A lone histidine marks the binding site, on an exposed strand beside a helix of the target, a putative AsnC-family transcriptional regulator from Gammaproteobacteria.

Target sequence: MDKFDQNILACLTENARQSNAEIARKVGLSRSAVSERIRKMEEKGLILGYRADLTPQESKVAAYFQLYFSQSCCDEVEVIIRPYTEIKSCHSTSGDVDMIIFAEAEGITELNELRNRLEKLPKLTRIVTHTVLEERIRR

Starting minibinder, 63 residues: GPADRPARQVLRVRRGGRPLVIELAFDPRSYTPAQRRRLSRRGRRILDEQARYFDRLAAEAAQ

Backbone model:
């Protein structure tokens, strides 16, 4: 990845709705060169996709779940939880917590239903919920 | 300060014969009036709804 690719990515991170012409002016390339570089970065999986950041609906809620297991089983757990669309991220972390999940749900009932499913994961010994009361910063 | 933090709410249950610890990081019922005033109206509603759900879960587990 060269300096031009890095500058293109910076433009997209600031505003993904910028035209290729706008990006080209900023980075000092032709419009077609920007287009080709973006396409290649998408093909390589360096750019995974584009999404809109939406204002959450009033009823939506979020939580972090800390999961502890009696044995290492992260791959097995990943297969089970992959279909749960409420899960927005799941990380295996250093320290005594095995996995940390961030989830968003349509309401408290739906969030607690997700927790009920997580409670049934194999070898789970402890689950700790931190319910989000207020979002302070979003990037 | 740390002395002002609400207590954890912890439920110890059995799932398929195995022990499991279910925790809510902060017990909403232990928030002081000052602590509650610092929350938004939405934050207070979420906290209270989660507490009611946890109480139902604890009652079911005791049966």
């Amino acid at each position: 990845m060269d300096k031009f690719d890095q500058n293109i990515l910076a433009c997209l991170t600031e505003n993904a709705r910028q035209s290729n012409a706008e990006i080209a002016r900023k980075v000092g390339l032709s419009r077609s060169a920007v287009s080709e570089r973006i396409r290649k970065m998408e093909e390589k999986g360096l750019i995974l996709g584009y999404r809109a950041d939406l204002t959450p609906q009033e009823s939506k809620v979020a939580a972090y779940f800390q999961l502890y297991f009696s044995q290492s089983c992260c791959d097995e757990v990943e297969v089970i939880i992959r279909p749960y669309t409420e899960i927005k991220s799941c990380h295996s972390t250093s320290g005594d917590v095995d996995m940390i999940i961030f989830a968003e749900a349509e309401g408290i009932t739906e969030l607690n239903e997700l927790r009920n499913r997580l409670e049934k994961l194999p070898k789970l010994t402890r689950i700790v919920t931190h319910t989000v009361l207020e979002e302070r910063i979003r990037r | 300060g740390p002395a002002d933090r609400p207590a954890r709410q912890v439920l110890r249950v059995r799932r398929g014969g195995r022990p499991l610890v279910i925790e809510l990081a902060f017990d909403p019922r232990s928030y002081t009036p000052a602590q509650r005033r610092r929350l938004s109206r939405r934050g207070r509603r979420i906290l209270d709804e989660q507490a009611r759900y946890f109480d139902r879960l604890a009652a079911e587990a005791a049966q």

At the start, the binder's second strand pairs with the backbone of target T125, I127 and T129, just short of that histidine, H130. Its second helix lies across target V61, L133, I108 and N112. All structures and outcomes here are computed, not measured. Each candidate is built on the best design so far, the incumbent, and compared with it.

The predicted binding call for I22H is a loss. On the binder's pairing strand, I22 rests against target E119 and I127, while the histidine cannot be placed reliably. A polar ring plausibly fits beside I127 less well than a branched hydrocarbon. The starting design remains the incumbent.

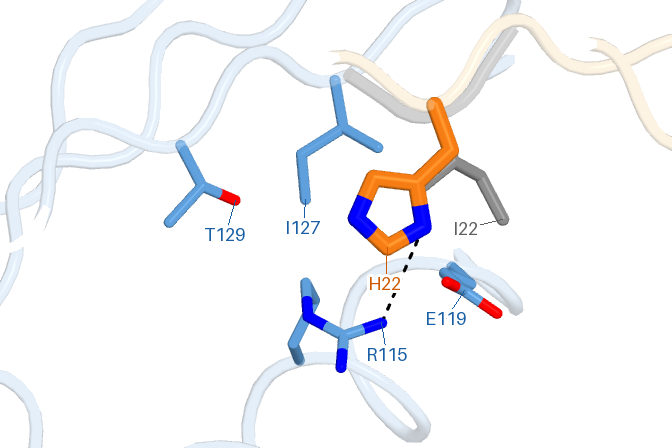
I22H with target R115, E119, I127 and T129; the old side chain is gray, the new one orange and target residues blue. Each close-up shows one of several predicted models, with close polar atoms joined by dashes; the discussion ignores those that don't recur across predictions.

Under R8E and E49K, predicted affinity holds steady. Binder loop residue 8 gives up a marginal touch on target V128, and helix residue 49 leans on target I108 with either charge, suggesting that this contact uses the side chain's carbon stem. Neither edit is kept.

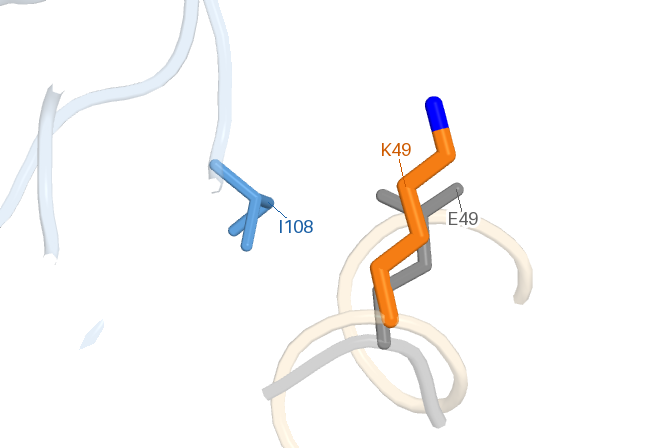
E49K beside target I108.

The A25S substitution enhances predicted affinity. Just past the binder's strand, alanine already makes a backbone hydrogen bond with target T129 and sits against H130. Serine preserves both contacts and adds hydrogen bonds to H130 and the T129 backbone. Its small hydroxyl seems to reach these partners without disturbing the pairing. This candidate becomes the incumbent.

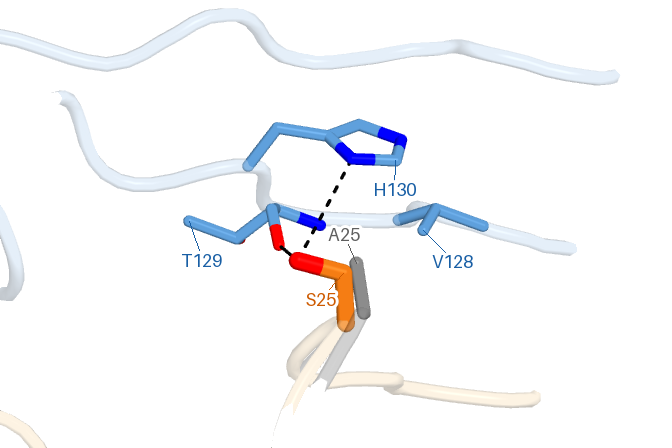
A25S with target V128, T129 and H130.

For Q50K, the computed binding call is a loss. In the incumbent's helix, Q50 touches target I108 and hydrogen-bonds to N112 and T131. Lysine's position is uncertain, but it cannot both donate and accept hydrogen bonds as an amide does, which may be the cost. Q50 stays.

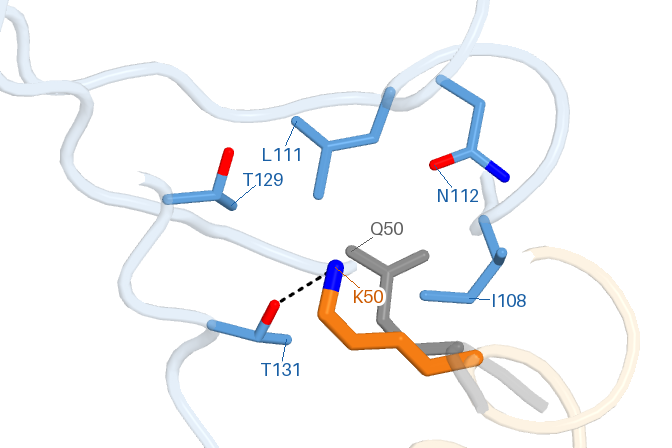
Q50K with target I108, N112 and T131.

Under L24T, modelled affinity goes down. The binder's strand leucine lies against target T129, and the threonine has no dependable placement. Being shorter, it may surrender that packing without reaching another partner. The edit is dropped.

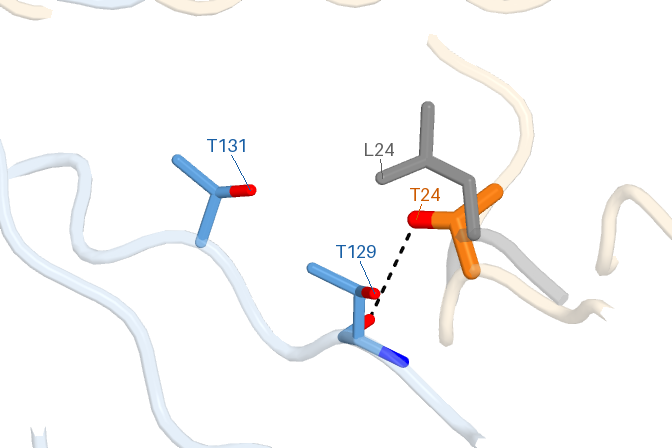
L24T beside target T129 and T131.

Together, V21E and R45L sharply reduce predicted affinity. Binder V21 pairs with the backbone of target T125 and I127 and rests on R126, while R45, on the binder's helix, forms a salt bridge and a hydrogen bond with target E58. Neither replacement is placed with confidence. Glutamate favors strands less than valine, and leucine cannot form a salt bridge, so either could contribute. Both are discarded.

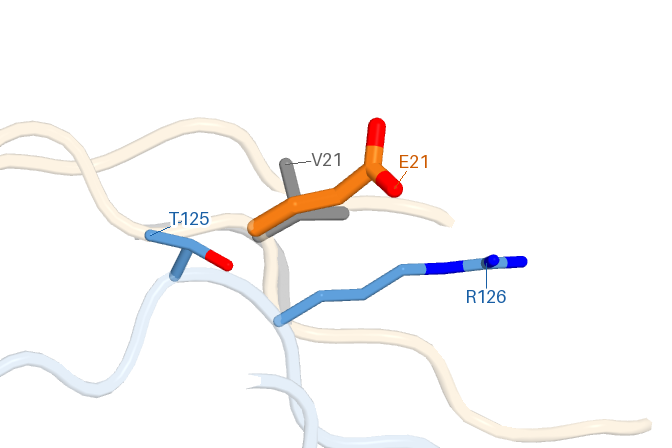
V21E beside target T125 and R126.

The predicted call for S40N is a loss. Serine and asparagine in this binder loop both merely graze target L133 and E134, so the contacts do not explain the result. The incumbent stands.

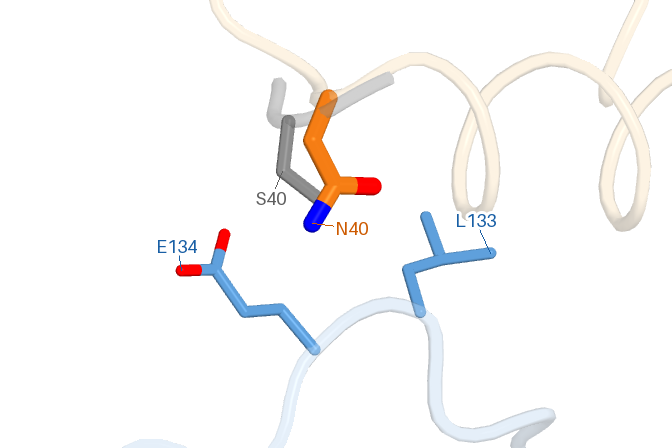
S40N near target L133 and E134.

With L20M, expected affinity falls. On the binder's strand, L20 nestles among target E119, L124, T125 and R126. Methionine is also hydrophobic, but its position is unresolved; leucine's branched shape may suit this spot better than a flexible chain. L20 is retained.

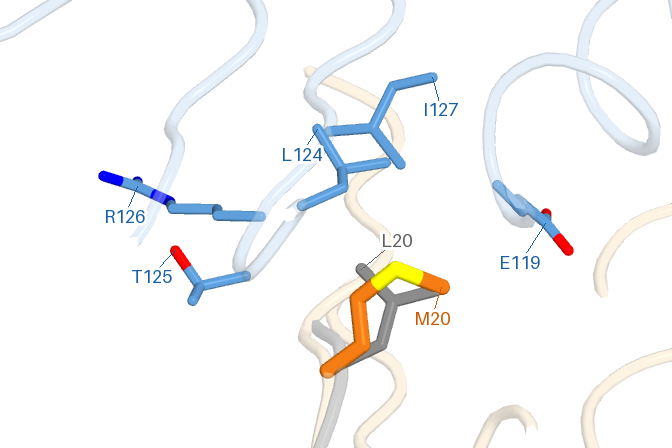
L20M among target E119, L124, T125 and R126.

The S25G and G43R pair reduces modelled affinity. Glycine keeps the backbone pairing with target T129 but loses serine's additional hydrogen bonds and all contact with H130. On the binder's helix, R43 gains packing against target L133 and a salt bridge to E134, yet approaches the positive R136. Lost bonds, added flexibility or repulsion could each be responsible. Neither edit goes forward.

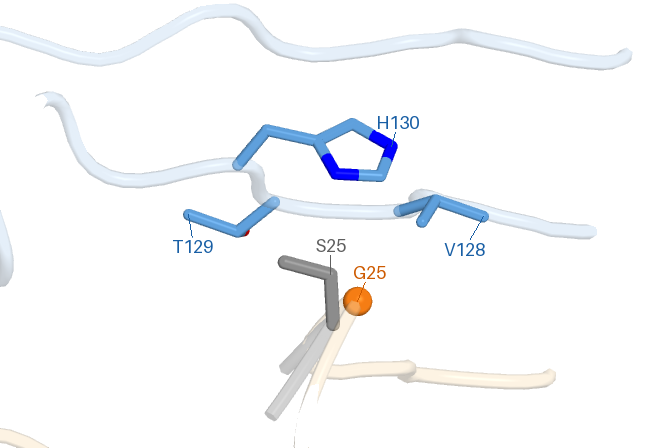
S25G with target V128, T129 and H130.

For R45N, E49K and Y53S together, the computed call is a loss. The original helix residues contact target E58, I108 and N112, respectively, and no replacement has a trustworthy position. E49K was tolerated alongside R8E, so suspicion leans toward removing the salt bridge or the aromatic ring, though neither is isolated. The incumbent is unchanged.

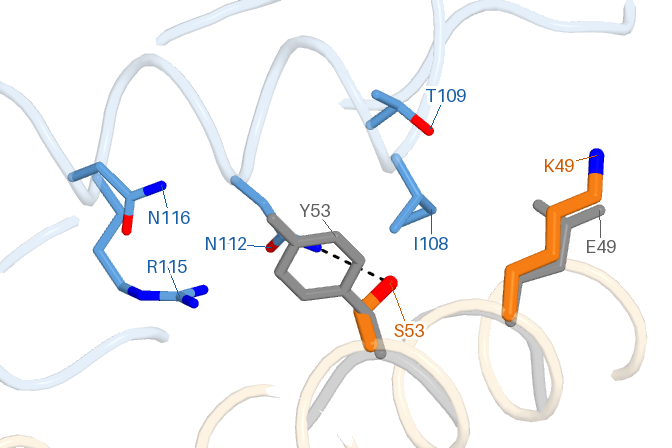
Y53S and E49K with target I108, N112, R115 and N116.

Under P19R, L20R and L57V, predicted affinity drops steeply. Binder P19 only brushes target L124 and T125, as binder L57 does target R115, whereas L20 is well packed. The new side chains cannot be located reliably. Putting a charge in place of L20 is a plausible cause, but the three effects cannot be separated. All are set aside.

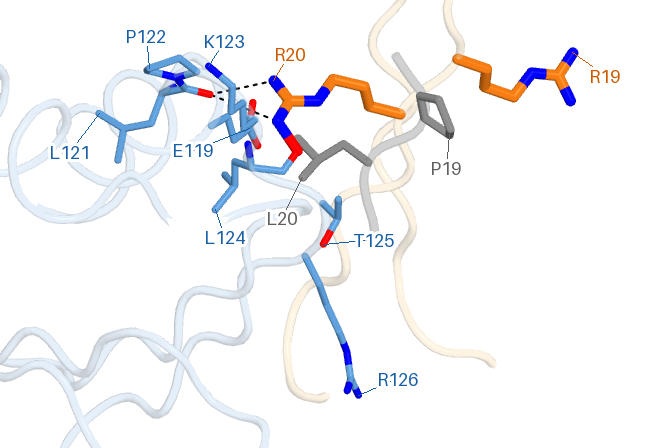
L20R and P19R with target E119, K123, L124 and T125.

The combination of L24N, D27N and G43Q greatly enhances predicted affinity. Binder residue 24 trades packing on target T129 for a hydrogen bond to R115, a natural donor for an amide oxygen. Q43 lies against target L133 and bonds to its backbone, where glycine hardly made contact. Binder loop residue 27 has no stable partner before or after.

The binder's helix contacts also shift: I46 moves from target L133 to I108, L47 meets target T131, and R42 packs against target E58 as R45 loses its bond to that backbone. The amides at 24 and 43 look like the useful additions, but credit belongs to the set. All three edits enter the incumbent.

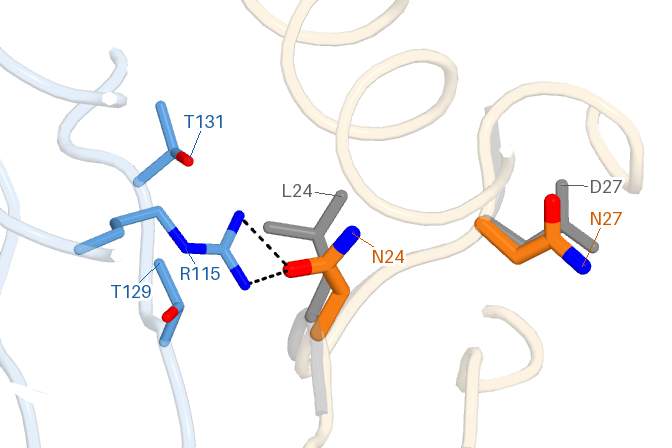
L24N and D27N with target R115, T129 and T131.

The modelled binding call for L20K is a loss. Lysine hydrogen-bonds to the backbone of target E119 but abandons leucine's packing against L124, T125 and R126. Elsewhere, binder Y53 gains a bond to target N116, while binder N24 loses its bond to target R115 and binder F26 and R42 lose some packing. As with methionine, a long unbranched chain appears a poor substitute. Leucine stays.

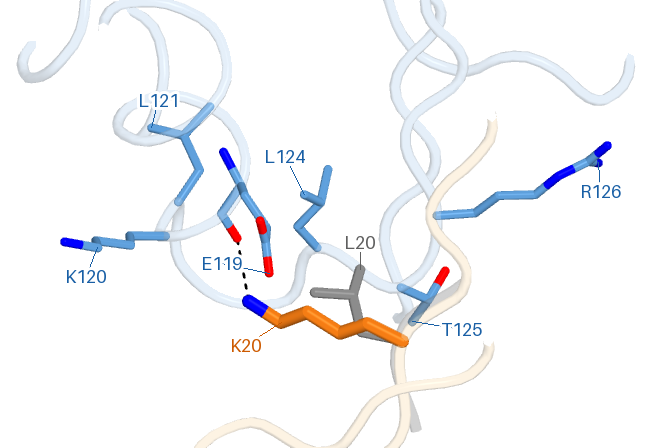
L20K among target E119, L124, T125 and R126.

Under R18M, N24Y and R42L, computed affinity goes far down. Binder residue 18 loses its contact with target K123. L42 scarcely reaches target E58, where arginine made a salt bridge and bonded to the backbones of E58 and K60. Binder Y24 still bonds to target R115 and adds packing, but its neighbors suffer: I22 loses its packing and S25 a bond to target T129. The ring may crowd the strand while the helix loses an anchor. None of these edits is kept.

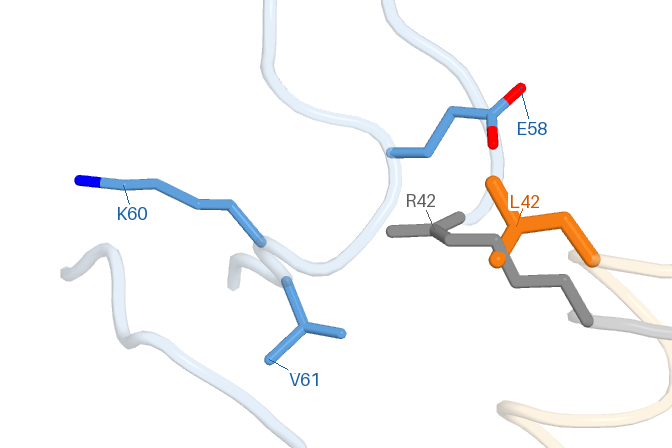
R42L with target E58, K60 and V61.

The I22R substitution strongly reduces expected affinity. Arginine gains a salt bridge to target E119, but leaves I127 and brings its charge close to target R115, which loses its bond with binder N24. New contacts with target K120 and E134 elsewhere do not rescue it. Taken with the histidine result, this suggests that position 22 needs a hydrophobic side chain despite the acid nearby. I22 remains.

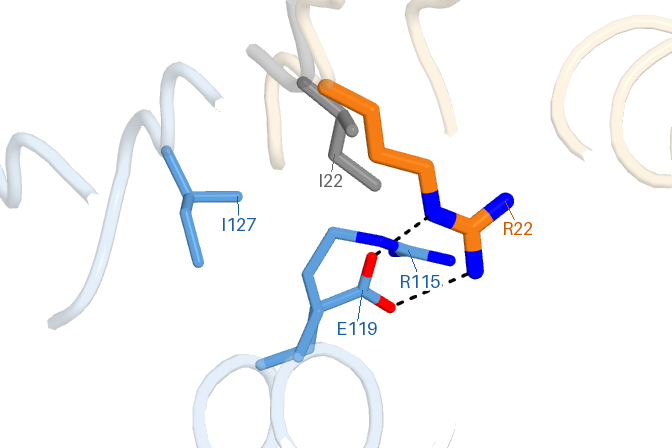
I22R with target R115, E119 and I127.

The predicted call for R18V with S25A is no change. Valine lets go of target K123, and alanine forfeits serine's extra hydrogen bonds while still pairing with target T129 and touching H130. Given serine's earlier benefit, the contacts do not explain the tie. The hydroxyl may matter less in this incumbent, or valine may compensate. R18 and S25 are retained.

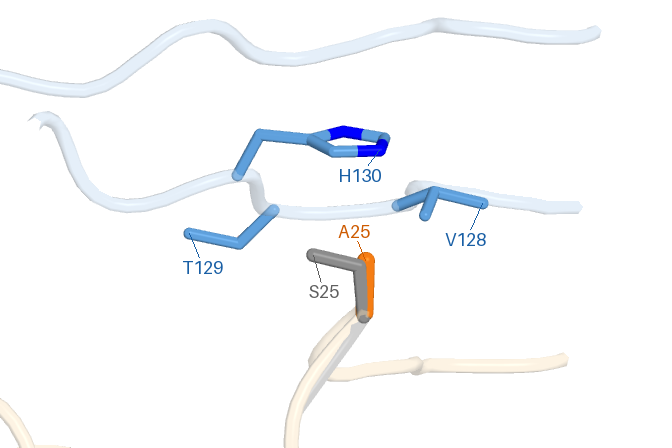
S25A with target V128, T129 and H130.

Under G1D and F54L, predicted affinity goes up. The binder's first residue has no lasting target contact in either form. On its helix, L54 just grazes target R115, where phenylalanine had no steady partner, and binder F26 loses contact with target T131. These changes offer no clear explanation, and neither edit can be credited alone. Both are carried forward.

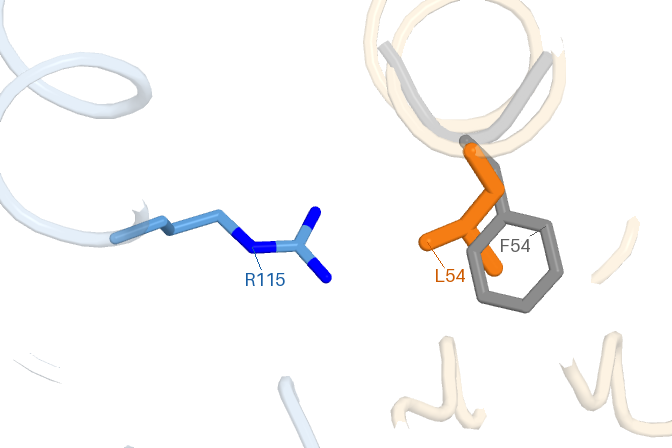
F54L near target R115.

This incumbent is the best design overall, carrying G1D, L24N, A25S, D27N, G43Q and F54L. It is predicted to bind far better than the start, and its interface is modelled with confidence.

Final sequence: DPADRPARQVLRVRRGGRPLVIENSFNPRSYTPAQRRRLSRRQRRILDEQARYLDRLAAEAAQ

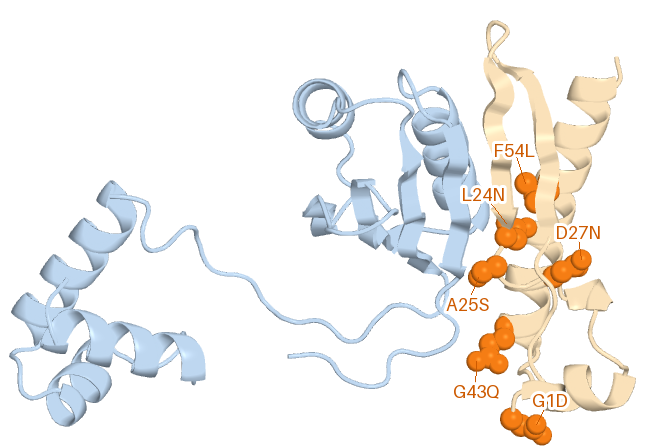
The final complex, with the target pale blue, the binder pale orange and side chains that differ from the start as orange spheres.

The predictions favor a binder that pairs with target T125, I127 and T129 through the backbone of residues 21, 23 and 25. Along that stretch they favor branched hydrophobic side chains at 20 and 22, with binder V21 and E23 meeting target R126 through packing and a salt bridge. Position 25 suits a small side chain against target H130: serine adds hydrogen bonds, though alanine can be tolerated. Amides at 24 and 43, reaching target R115 and the L133 backbone, are favored as part of a group of edits.

On the binder's helix, the best model keeps R42 at the backbone of target E58 and K60, hydrophobic I46 and L47 over target V61, I108 and L133, and the Q50 amide and Y53 ring against target N112. The predictions argue against methionine or lysine at 20, histidine or arginine at 22, threonine at 24, asparagine at 40 and lysine at 50. Less directly, they caution against glycine at 25 and removing the arginines at 42 and 45. At positions 20 and 22, they favor keeping snug packing over trading it for a new hydrogen bond or salt bridge.